The target is a GGDEF domain-containing protein from the Enterobacter cloacae complex.

Target sequence: MIRLFAGLIGQYIQKESLVLQLREANAALITHSYTDALTGLPNRRAIFENLTTLFSLARHLSRNVMIAFIDLDDFKRINDQYGHEAGDRFLVQVGKRLTHEQTQDEIIGRLGGDEFLVASLSHSDDGDTSTEINAIKTRLNGLIAGEYGLGNATILYPGASLGVVIFDPHSTDEDSALRTEDLAMYQDKKGKSKTGFVALD

Starting minibinder sequence: MKLIEILEELEEAFEEAIEILFESIEEVEEEKKEFKQMKKNGEEVDPEDVKIADELFFMLLMTIINLNILKRELKRMREELEEEQ

Here is the predicted structure of the unmutated complex.
């Protein structure tokens, strides 16, 4: 530990003032160009850049990449029944729930509309990906399901459709991974009963 | 041309910082693997050391991501200035 920190400190001091100044200046640029205005999460552009880096790191570290594609079922119905402002409040609360119990190595963003994405380096060794996939699905829907106060109504939301995939970064890149979204979502929706949200009194 | 040269120097500085951070994150990954092996061997591992390694890994990961974004934006700015000339 001490030897690792000494090495990091020495390299960091050499570049520290430039990196810190640019990190602070970067905060405003990232907010304007790379942030979803409604939820404050990384937007589609930021997600692509973050995934490019994540895949590069995964290749360097010989680890896999986990991506969870999230589709909020019945979002149009929430808008139609309770109005656009209620739909916006729903999206904001989903974003907050996804980040509230975020593990420290997850990238979270909104692709647009009712679509969100979570990505990380895979936590499992090769060969046991189904356990990790199921754990991620359970955790994410545990965050997303529940009561939502929409201002003019309260609903009980049953959870999202989740397409969770573990990618080998040596055979897949970020662009190819994003193109699997439709297939991953189709397989998730095929395997589960359709349920809707319930208005609460 | 001076602004273009400054942007080129910043792009190079960010590339160098990213390379150093790739080496650093690999070292942290190796330390985390050693902690896991020590636990499997029944050796004591200070839980604060594990927590620090996890936090450092995340900080390095997010820093690398942000630097790549900024490097790419600097490159875009330089290319726009070059096209205006």
């Amino acid at each position: 530990m001490i030897r690792l920190f000494a090495g990091l400190i020495g390299q960091y001091i050499q570049k520290e003032s430039l990196v810190l100044q640019l990190r602070e200046a970067n905060a405003a640029l990232i907010t304007h160009s790379y942030t979803d205005a409604l939820t404050g999460l990384p937007n589609r552009r930021a997600i692509f850049e973050n995934l490019t880096t994540l895949f590069s790191l995964a290749r360097h570290l010989s680890r896999n990449v986990m991506i969870a594609f999230i589709d909020l079922d019945d979002f149009k119905r929430i808008n139609d029944q309770y109005g656009h402002e209620a739909g916006d409040r729903f999206l904001v609360q989903v974003g907050k729930r996804l980040t509230h119990e975020q593990t420290q190595d997850e990238i979270i963003g909104r692709l647009g509309g009712d679509e969100f994405l979570v990505a990380s380096l895979s936590h499992s060794d090769d060969g046991d990906t189904s356990t990790e996939i199921n754990a991620i699905k359970t955790r994410l829907n545990g965050l997303i399901a529940g009561e939502y106060g929409l201002g003019n109504a309260t609903i009980l939301y049953p959870g999202a459709s989740l397409g969770v995939v573990i990618f080998d970064p040596h055979s897949t890149d970020e662009d190819s991974a994003l193109r699997t979204e439709d297939l991953a979502m189709y397989q998730d929706k095929k395997g589960k009963s359709k349920t809707g949200f319930v208005a609460l009194d | 041309m001076k602004l273009i040269e400054i942007l080129e120097e910043l792009e190079e500085a960010f590339e160098e910082a990213i390379e150093i951070l790739f080496e650093s994150i690999e070292e942290v990954e190796e330390e985390k693997k050693e902690f896991k092996q020590m636990k499997k061997n029944g050796e004591e591992v200070d839980p604060e050391d594990v927590k620090i390694a996890d936090e450092l890994f995340f900080m390095l990961l997010m820093t690398i991501i942000n630097l790549n974004i900024l490097k790419r934006e600097l490159k875009r700015m330089r290319e726009e200035l070059e096209e205006e000339q």

The structures and changes in binding described here are all predictions, not measurements.

## Design 1: Glu73

The first edit changes glutamate 73 to arginine in the binder's second helix, and the design scores below the start. Glu73 packs against the target's Tyr34, hydrogen bonds to it and forms a salt bridge with the target's Arg45. With arginine, the binder cannot be placed reliably. Bringing two positive charges together is the likely problem.

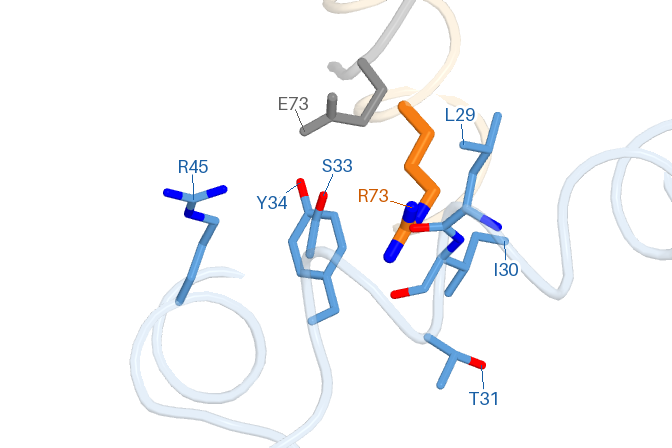
Glutamate 73 to arginine, with the old side chain gray, the new one orange and target residues, including Tyr34 and Arg45, blue. These views use one predicted model apiece and draw its polar contacts as dashes; the description keeps to bonds found in a majority of the models.

## Design 2: Phe58

Changing phenylalanine 58 to leucine, also in helix 2, leaves the design level with the start. The ring lies against the target's loop residues Gln104 and Asp105, whereas leucine reaches only Asp105. The binder shifts, and its Leu70 leaves the target's Asn26. These losses appear to cost little, but without a gain Phe58 stays.

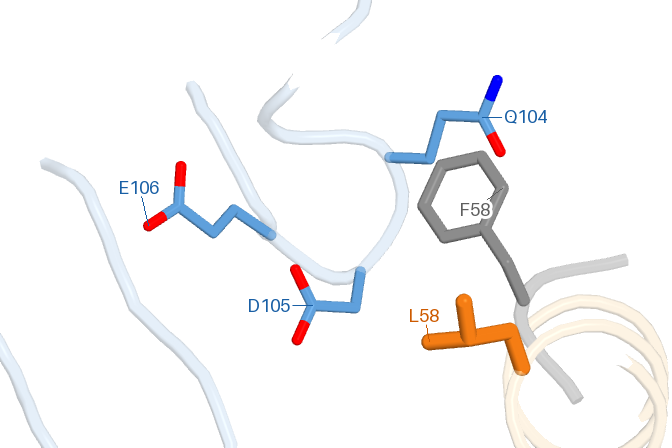
Phenylalanine 58 to leucine, beside the target's Gln104, Asp105 and Glu106.

## Design 3: Glu27

In helix 1, glutamate 27 to serine is neither favored nor disfavored over the start. Neither side chain keeps a contact with the target. The binder moves so that its Glu29 also packs against the target's Arg63, with no evident benefit, and the edit is dropped.

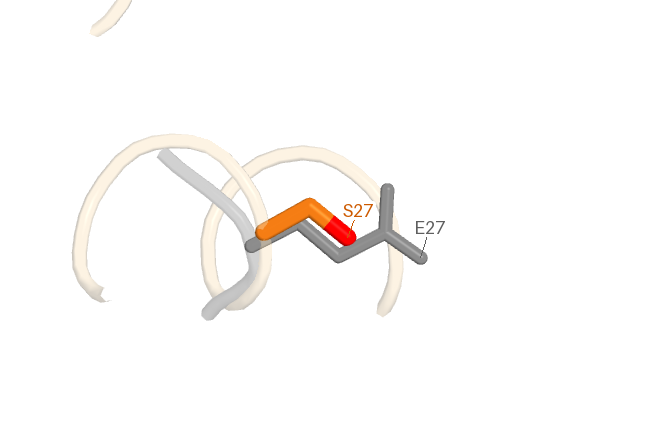
Glutamate 27 to serine, with the old binder laid onto the new pose and no target residue near enough to draw.

## Design 4: Leu10

With leucine 10 changed to phenylalanine in helix 1, the design is about as likely to bind as the start, by the model. Leucine only grazes the target's Leu18 and Leu22, and in the shifted complex the larger ring finds no lasting partner. There seems to be little to lose here, and Leu10 stays.

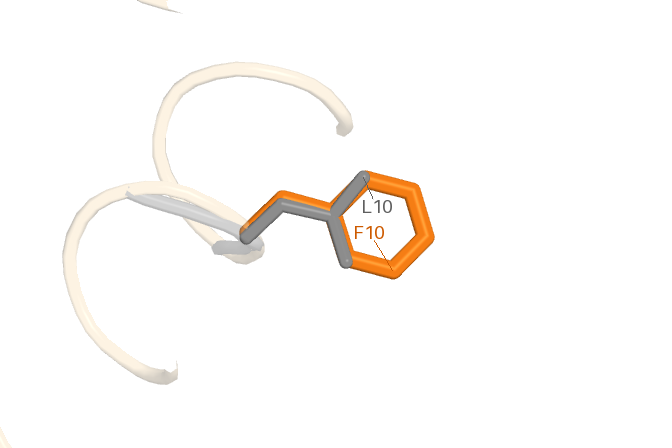
Leucine 10 to phenylalanine, with the old binder superposed on the new pose and no target residue within drawing range.

## Design 5: Ile65

The calculation disfavors isoleucine 65 to tryptophan, in helix 2, relative to the start. Ile65 sits among the target's Asn50, Thr53 and Ile107, where a helix meets a strand. The indole is probably too bulky for that space, although the new complex is too uncertain to show a clash.

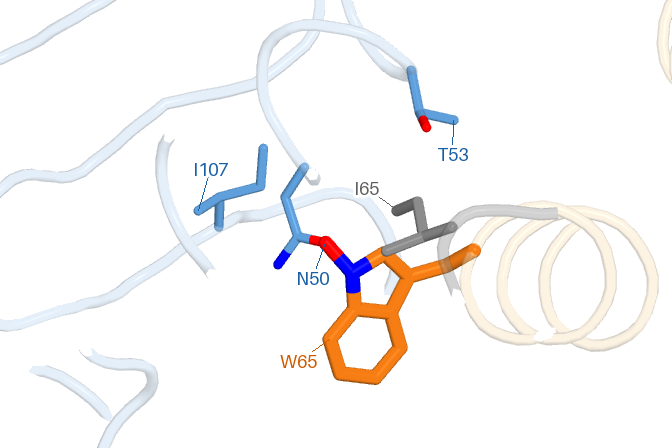
Isoleucine 65 to tryptophan, among the target's Asn50, Thr53 and Ile107.

## Design 6: Ile64

One position back, isoleucine 64 to lysine scores below the start. Isoleucine makes a hydrophobic contact with the target's Leu57, and the lysine design has no dependable placement. A charged group would have to shed water to lie against a leucine, which may account for the loss.

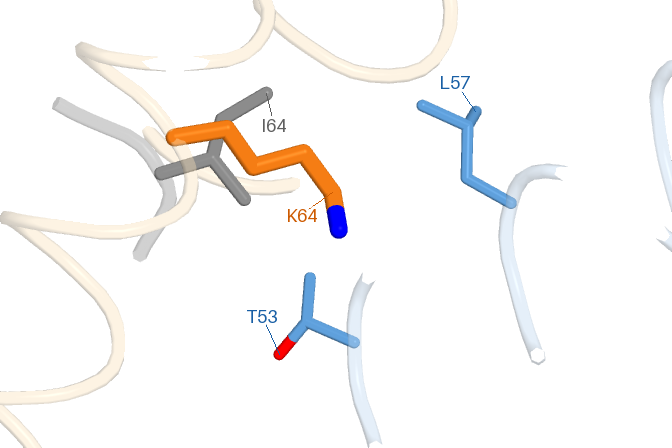
Isoleucine 64 to lysine, next to the target's Thr53 and Leu57.

## Design 7: Phe35

Changing phenylalanine 35 to histidine in helix 1 gives a design that scores about the same as the start. Phe35 has no persistent target contact, which fits an indifferent result. The new binder's position is uncertain, however, so the contacts say little more. The edit is not kept.

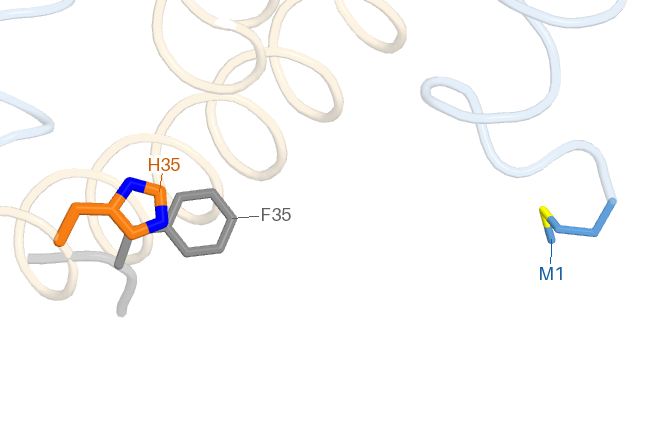
Phenylalanine 35 to histidine, with the target's Met1.

## Design 8: Glu29

Glutamate 29 to glycine, in helix 1, makes the design less likely to bind than the start, by the model. Glu29 rests on the target's Leu61 and pairs its charge with the target's Arg63. Glycine can do neither, and no clear binding arrangement emerges. Its flexibility may also loosen the helix.

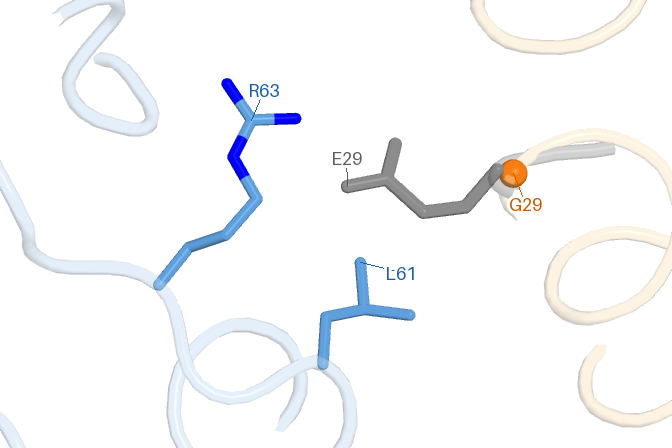
Glutamate 29 to glycine, with the variant laid onto the earlier pose beside the target's Leu61 and Arg63.

## Design 9: Glu29

Glutamate 29 to alanine also scores below the start, and again the complex is poorly defined. Alanine suits a helix well, so flexibility alone is unlikely to explain both results. What the two edits share is the loss of a long, acidic side chain reaching the target's Leu61 and Arg63. The start remains the best design so far.

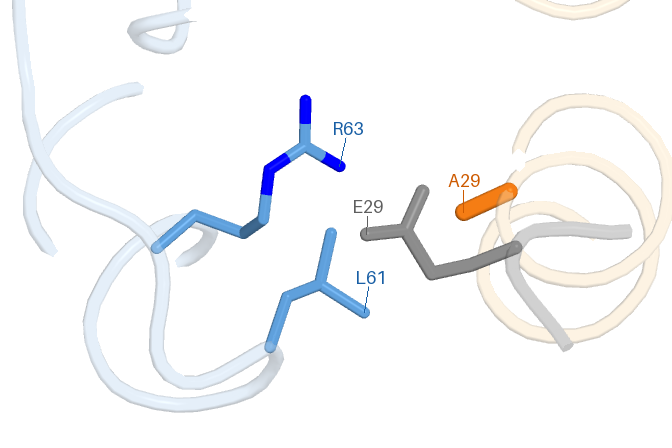
Glutamate 29 to alanine, near the target's Leu61 and Arg63.

## Design 10: Leu67

Leucine 67 to tyrosine, in helix 2, scores above the start and gives the best design so far. Neither residue holds a steady contact with the target. The binder shifts, its Leu70 leaves the target's Asn26, and its Glu73 loses the salt bridge to the target's Arg45. These contacts do not explain the gain.

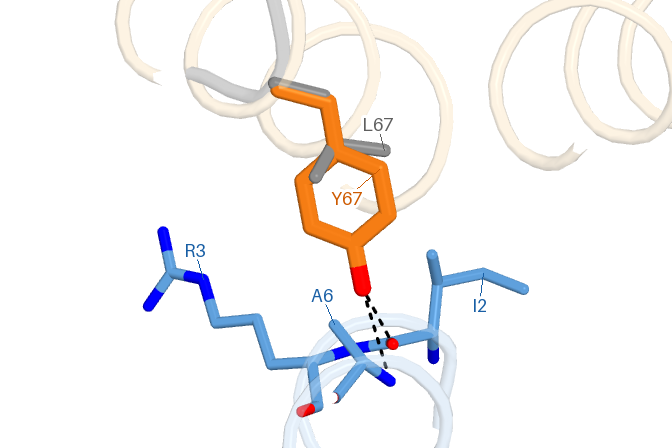
Leucine 67 to tyrosine, with the old binder laid onto the new pose and the target's Ile2, Arg3 and Ala6 drawn.

## Design 11: Tyr67

Changing the new tyrosine 67 to alanine is disfavored against the best design so far. Alanine likewise has no regular partner on the target. The binder moves again, restoring Leu70 against the target's Asn26 and the bridge from Glu73 to the target's Arg45, yet this is evidently not enough. Tyr67 stays, and may act through the binder's own packing.

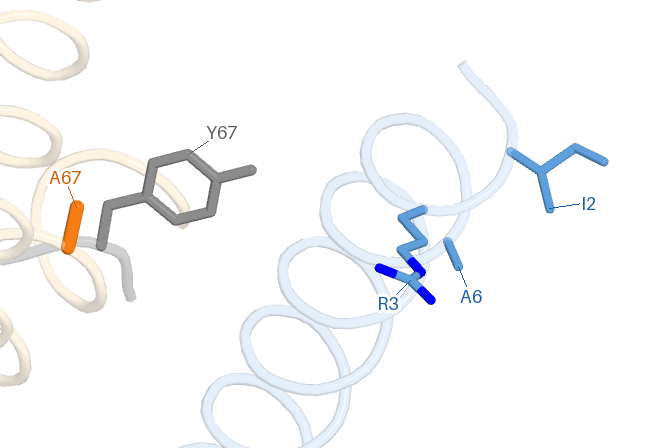
Tyrosine 67 to alanine, with the target's Ile2, Arg3 and Ala6.

## Design 12: Leu61

Leucine 61 to glutamine, in helix 2, scores level with the best design so far. Leucine at this stage lies against the target's Asp105. Glutamine keeps that contact, hydrogen bonds to the Asp105 backbone and reaches the target's Leu57. Elsewhere, binder Phe14 and Tyr67 meet target Leu22 and Val19 respectively, and Glu73 regains its salt bridge. The cost of desolvating an amide may offset these additions, and leucine stays.

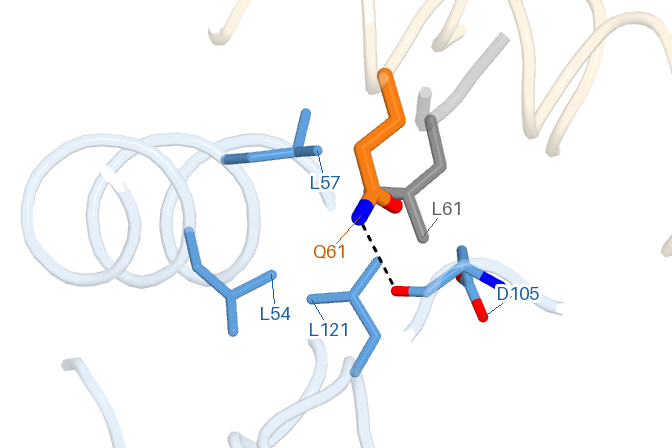
Leucine 61 to glutamine, among the target's Leu54, Leu57, Asp105 and Leu121.

## Design 13: Leu70

With leucine 70 changed to glutamate in helix 2, the design is far more likely to bind, by the model, than the best design so far. Leu70 has no stable target contact in that design. Glutamate forms a salt bridge with the target's Arg23, makes a hydrogen bond involving backbone with Asn26, and packs against Ile30.

The binder also repositions, bringing its Leu3 and Leu7 onto the target's Leu22 and its Ile6 onto the target's Leu18. The charge pair plausibly anchors it along this target helix and lets the hydrophobic surfaces meet. Glu70 is carried forward with Tyr67.

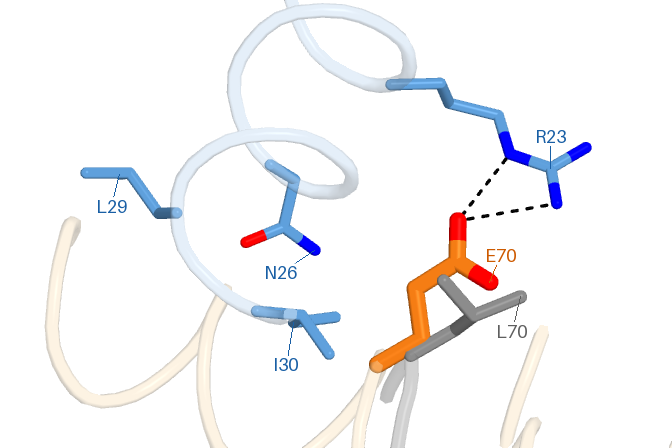
Leucine 70 to glutamate, beside the target's Arg23, Asn26, Leu29 and Ile30.

## Design 14: Phe57

Phenylalanine 57 to tryptophan, in helix 2, scores far below the best design so far. Phenylalanine lies against the target's Leu61 and Leu121, while tryptophan keeps Leu121 but trades Leu61 for Asp105. Binder Leu10 gains the target's Val19, but binder Leu3 and Leu7 leave target Leu22, and the binder's own Leu61 leaves Asp105. The larger ring seems to lever the binder out of position.

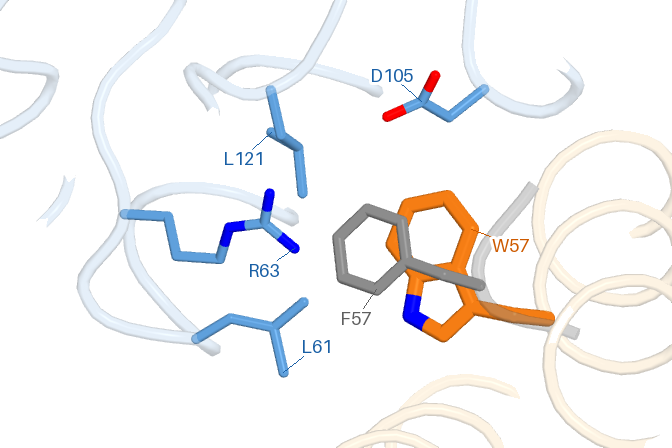
Phenylalanine 57 to tryptophan, with the target's Leu61, Arg63, Asp105 and Leu121.

## Design 15: Ile25

Isoleucine 25 to leucine, in helix 1, is strongly disfavored against the best design so far. Ile25 touches the target's Leu57, and with leucine the model finds no trustworthy placement. The two side chains are isomers, so branching may matter for the fit, but the contacts do not explain so large a loss.

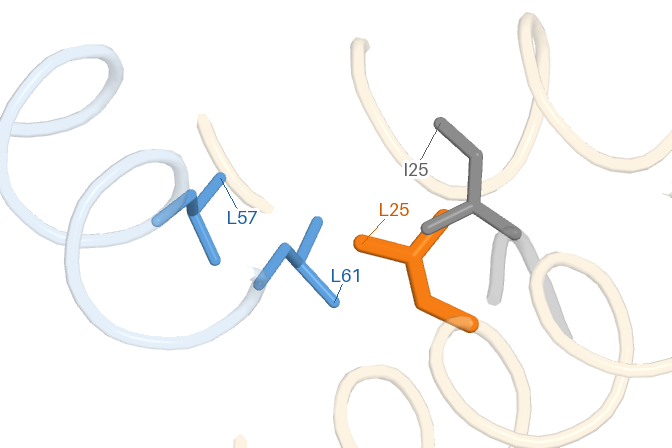
Isoleucine 25 to leucine, near the target's Leu57 and Leu61.

## Design 16: Phe14

Changing phenylalanine 14 to aspartate in helix 1 makes binding far less likely, by the model, than for the best design so far. The ring lies along the target's Arg23. Aspartate forms no salt bridge in its place and only brushes the target's Val19. Binder Leu3, Ile6 and Leu7 also lose their hold on the target's Leu18 and Leu22, suggesting that the ring supports this whole end of the interface.

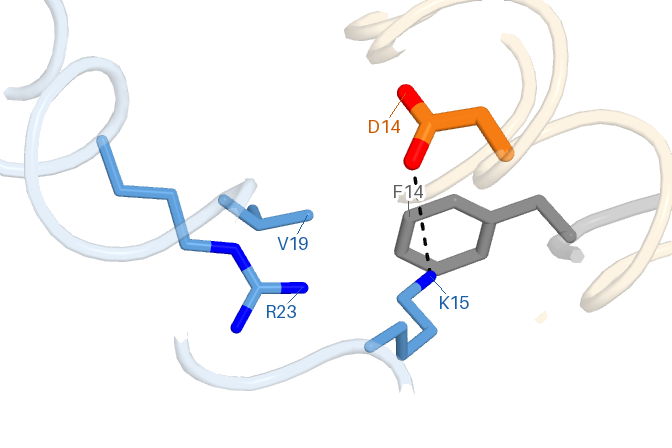
Phenylalanine 14 to aspartate, with the target's Lys15, Val19 and Arg23.

## Design 17: Leu61

Leucine 61 to tyrosine scores about the same as the best design so far. Where leucine touches only the target's Asp105, tyrosine adds Leu54, Leu57, Leu121 and a hydrogen bond to the Asp105 backbone. Binder Phe22 and Glu26 gain contacts with target His60, as does binder Asn68 with target Thr53. However, binder Ile65 comes away from the target's Asn50 and Ile107, which may cancel the benefit. The edit is not kept.

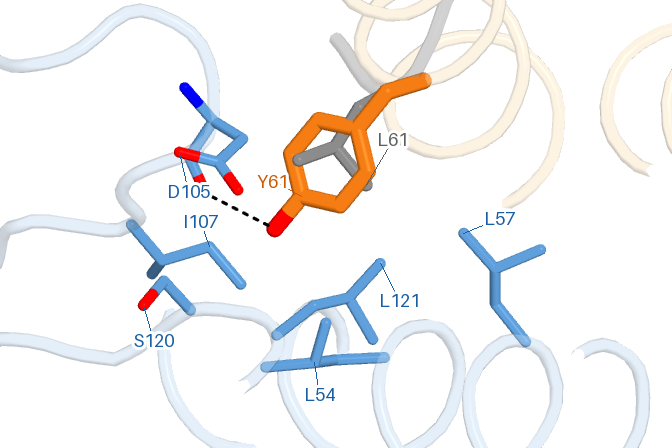
Leucine 61 to tyrosine, among the target's Leu54, Leu57, Asp105, Ile107 and Leu121.

## Design 18: Leu61

Leucine 61 to phenylalanine scores far above the best design so far and is kept. The ring retains the target's Asp105 and adds Leu54, Leu57 and Glu106. Binder Ile6 gains target Leu22, and binder Phe22 and Glu26 again add contacts with His60, though binder Asn68 loses a hydrogen bond to target Thr53. This time Ile65 keeps its partners. Since glutamine and tyrosine bring no net gain, the site appears to prefer a ring without a polar tip.

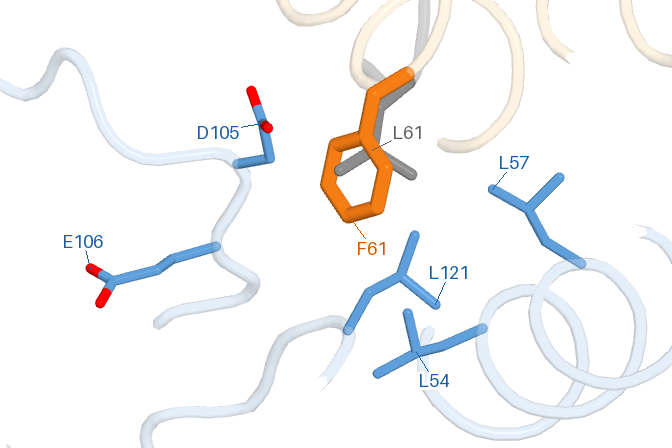
Leucine 61 to phenylalanine, among the target's Leu54, Leu57, Asp105, Glu106 and Leu121.

## What the predictions favor

Design 18 is the best overall and scores far above the start. It carries leucine 61 to phenylalanine, leucine 67 to tyrosine and leucine 70 to glutamate.

Final sequence: MKLIEILEELEEAFEEAIEILFESIEEVEEEKKEFKQMKKNGEEVDPEDVKIADELFFMLFMTIINYNIEKRELKRMREELEEEQ

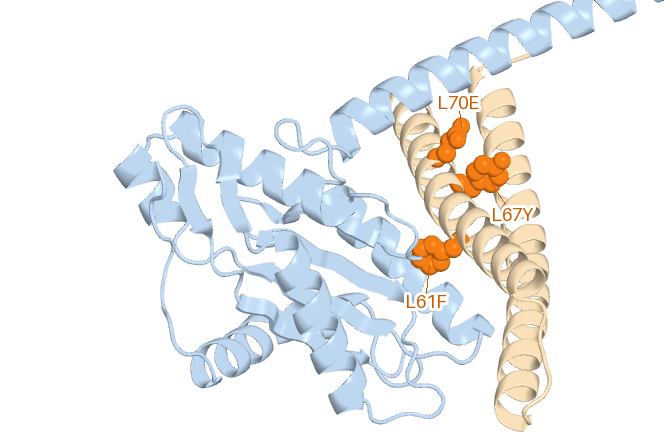
The whole final complex, with the target pale blue, the binder pale orange and the side chains that differ from the start as orange spheres.

The predictions favor a closely fitted hydrophobic center. Binder Ile25, Phe57 and Phe61 cover the patch formed by the target's Leu54, Leu57, Leu61 and Leu121, with binder Ile65 alongside and position 64 better left as isoleucine than made lysine. Binder Leu3, Ile6 and Leu7, never edited themselves, cover a second patch at the target's Leu18 and Leu22.

Around these patches, the model favors glutamates at binder positions 29, 70 and 73, facing the target's Arg63, Arg23 and Arg45 respectively. It also favors the binder's Phe14 ring against Arg23 and, for reasons the contacts leave open, tyrosine at 67.

The edits to avoid are tryptophan at 57 or 65, positive charge at 64 or 73, aspartate at 14, a truncated side chain at 29 and even leucine at 25. Extra contacts alone do not ensure better predicted binding, so each edit is best judged by what it does to the rest of the interface too.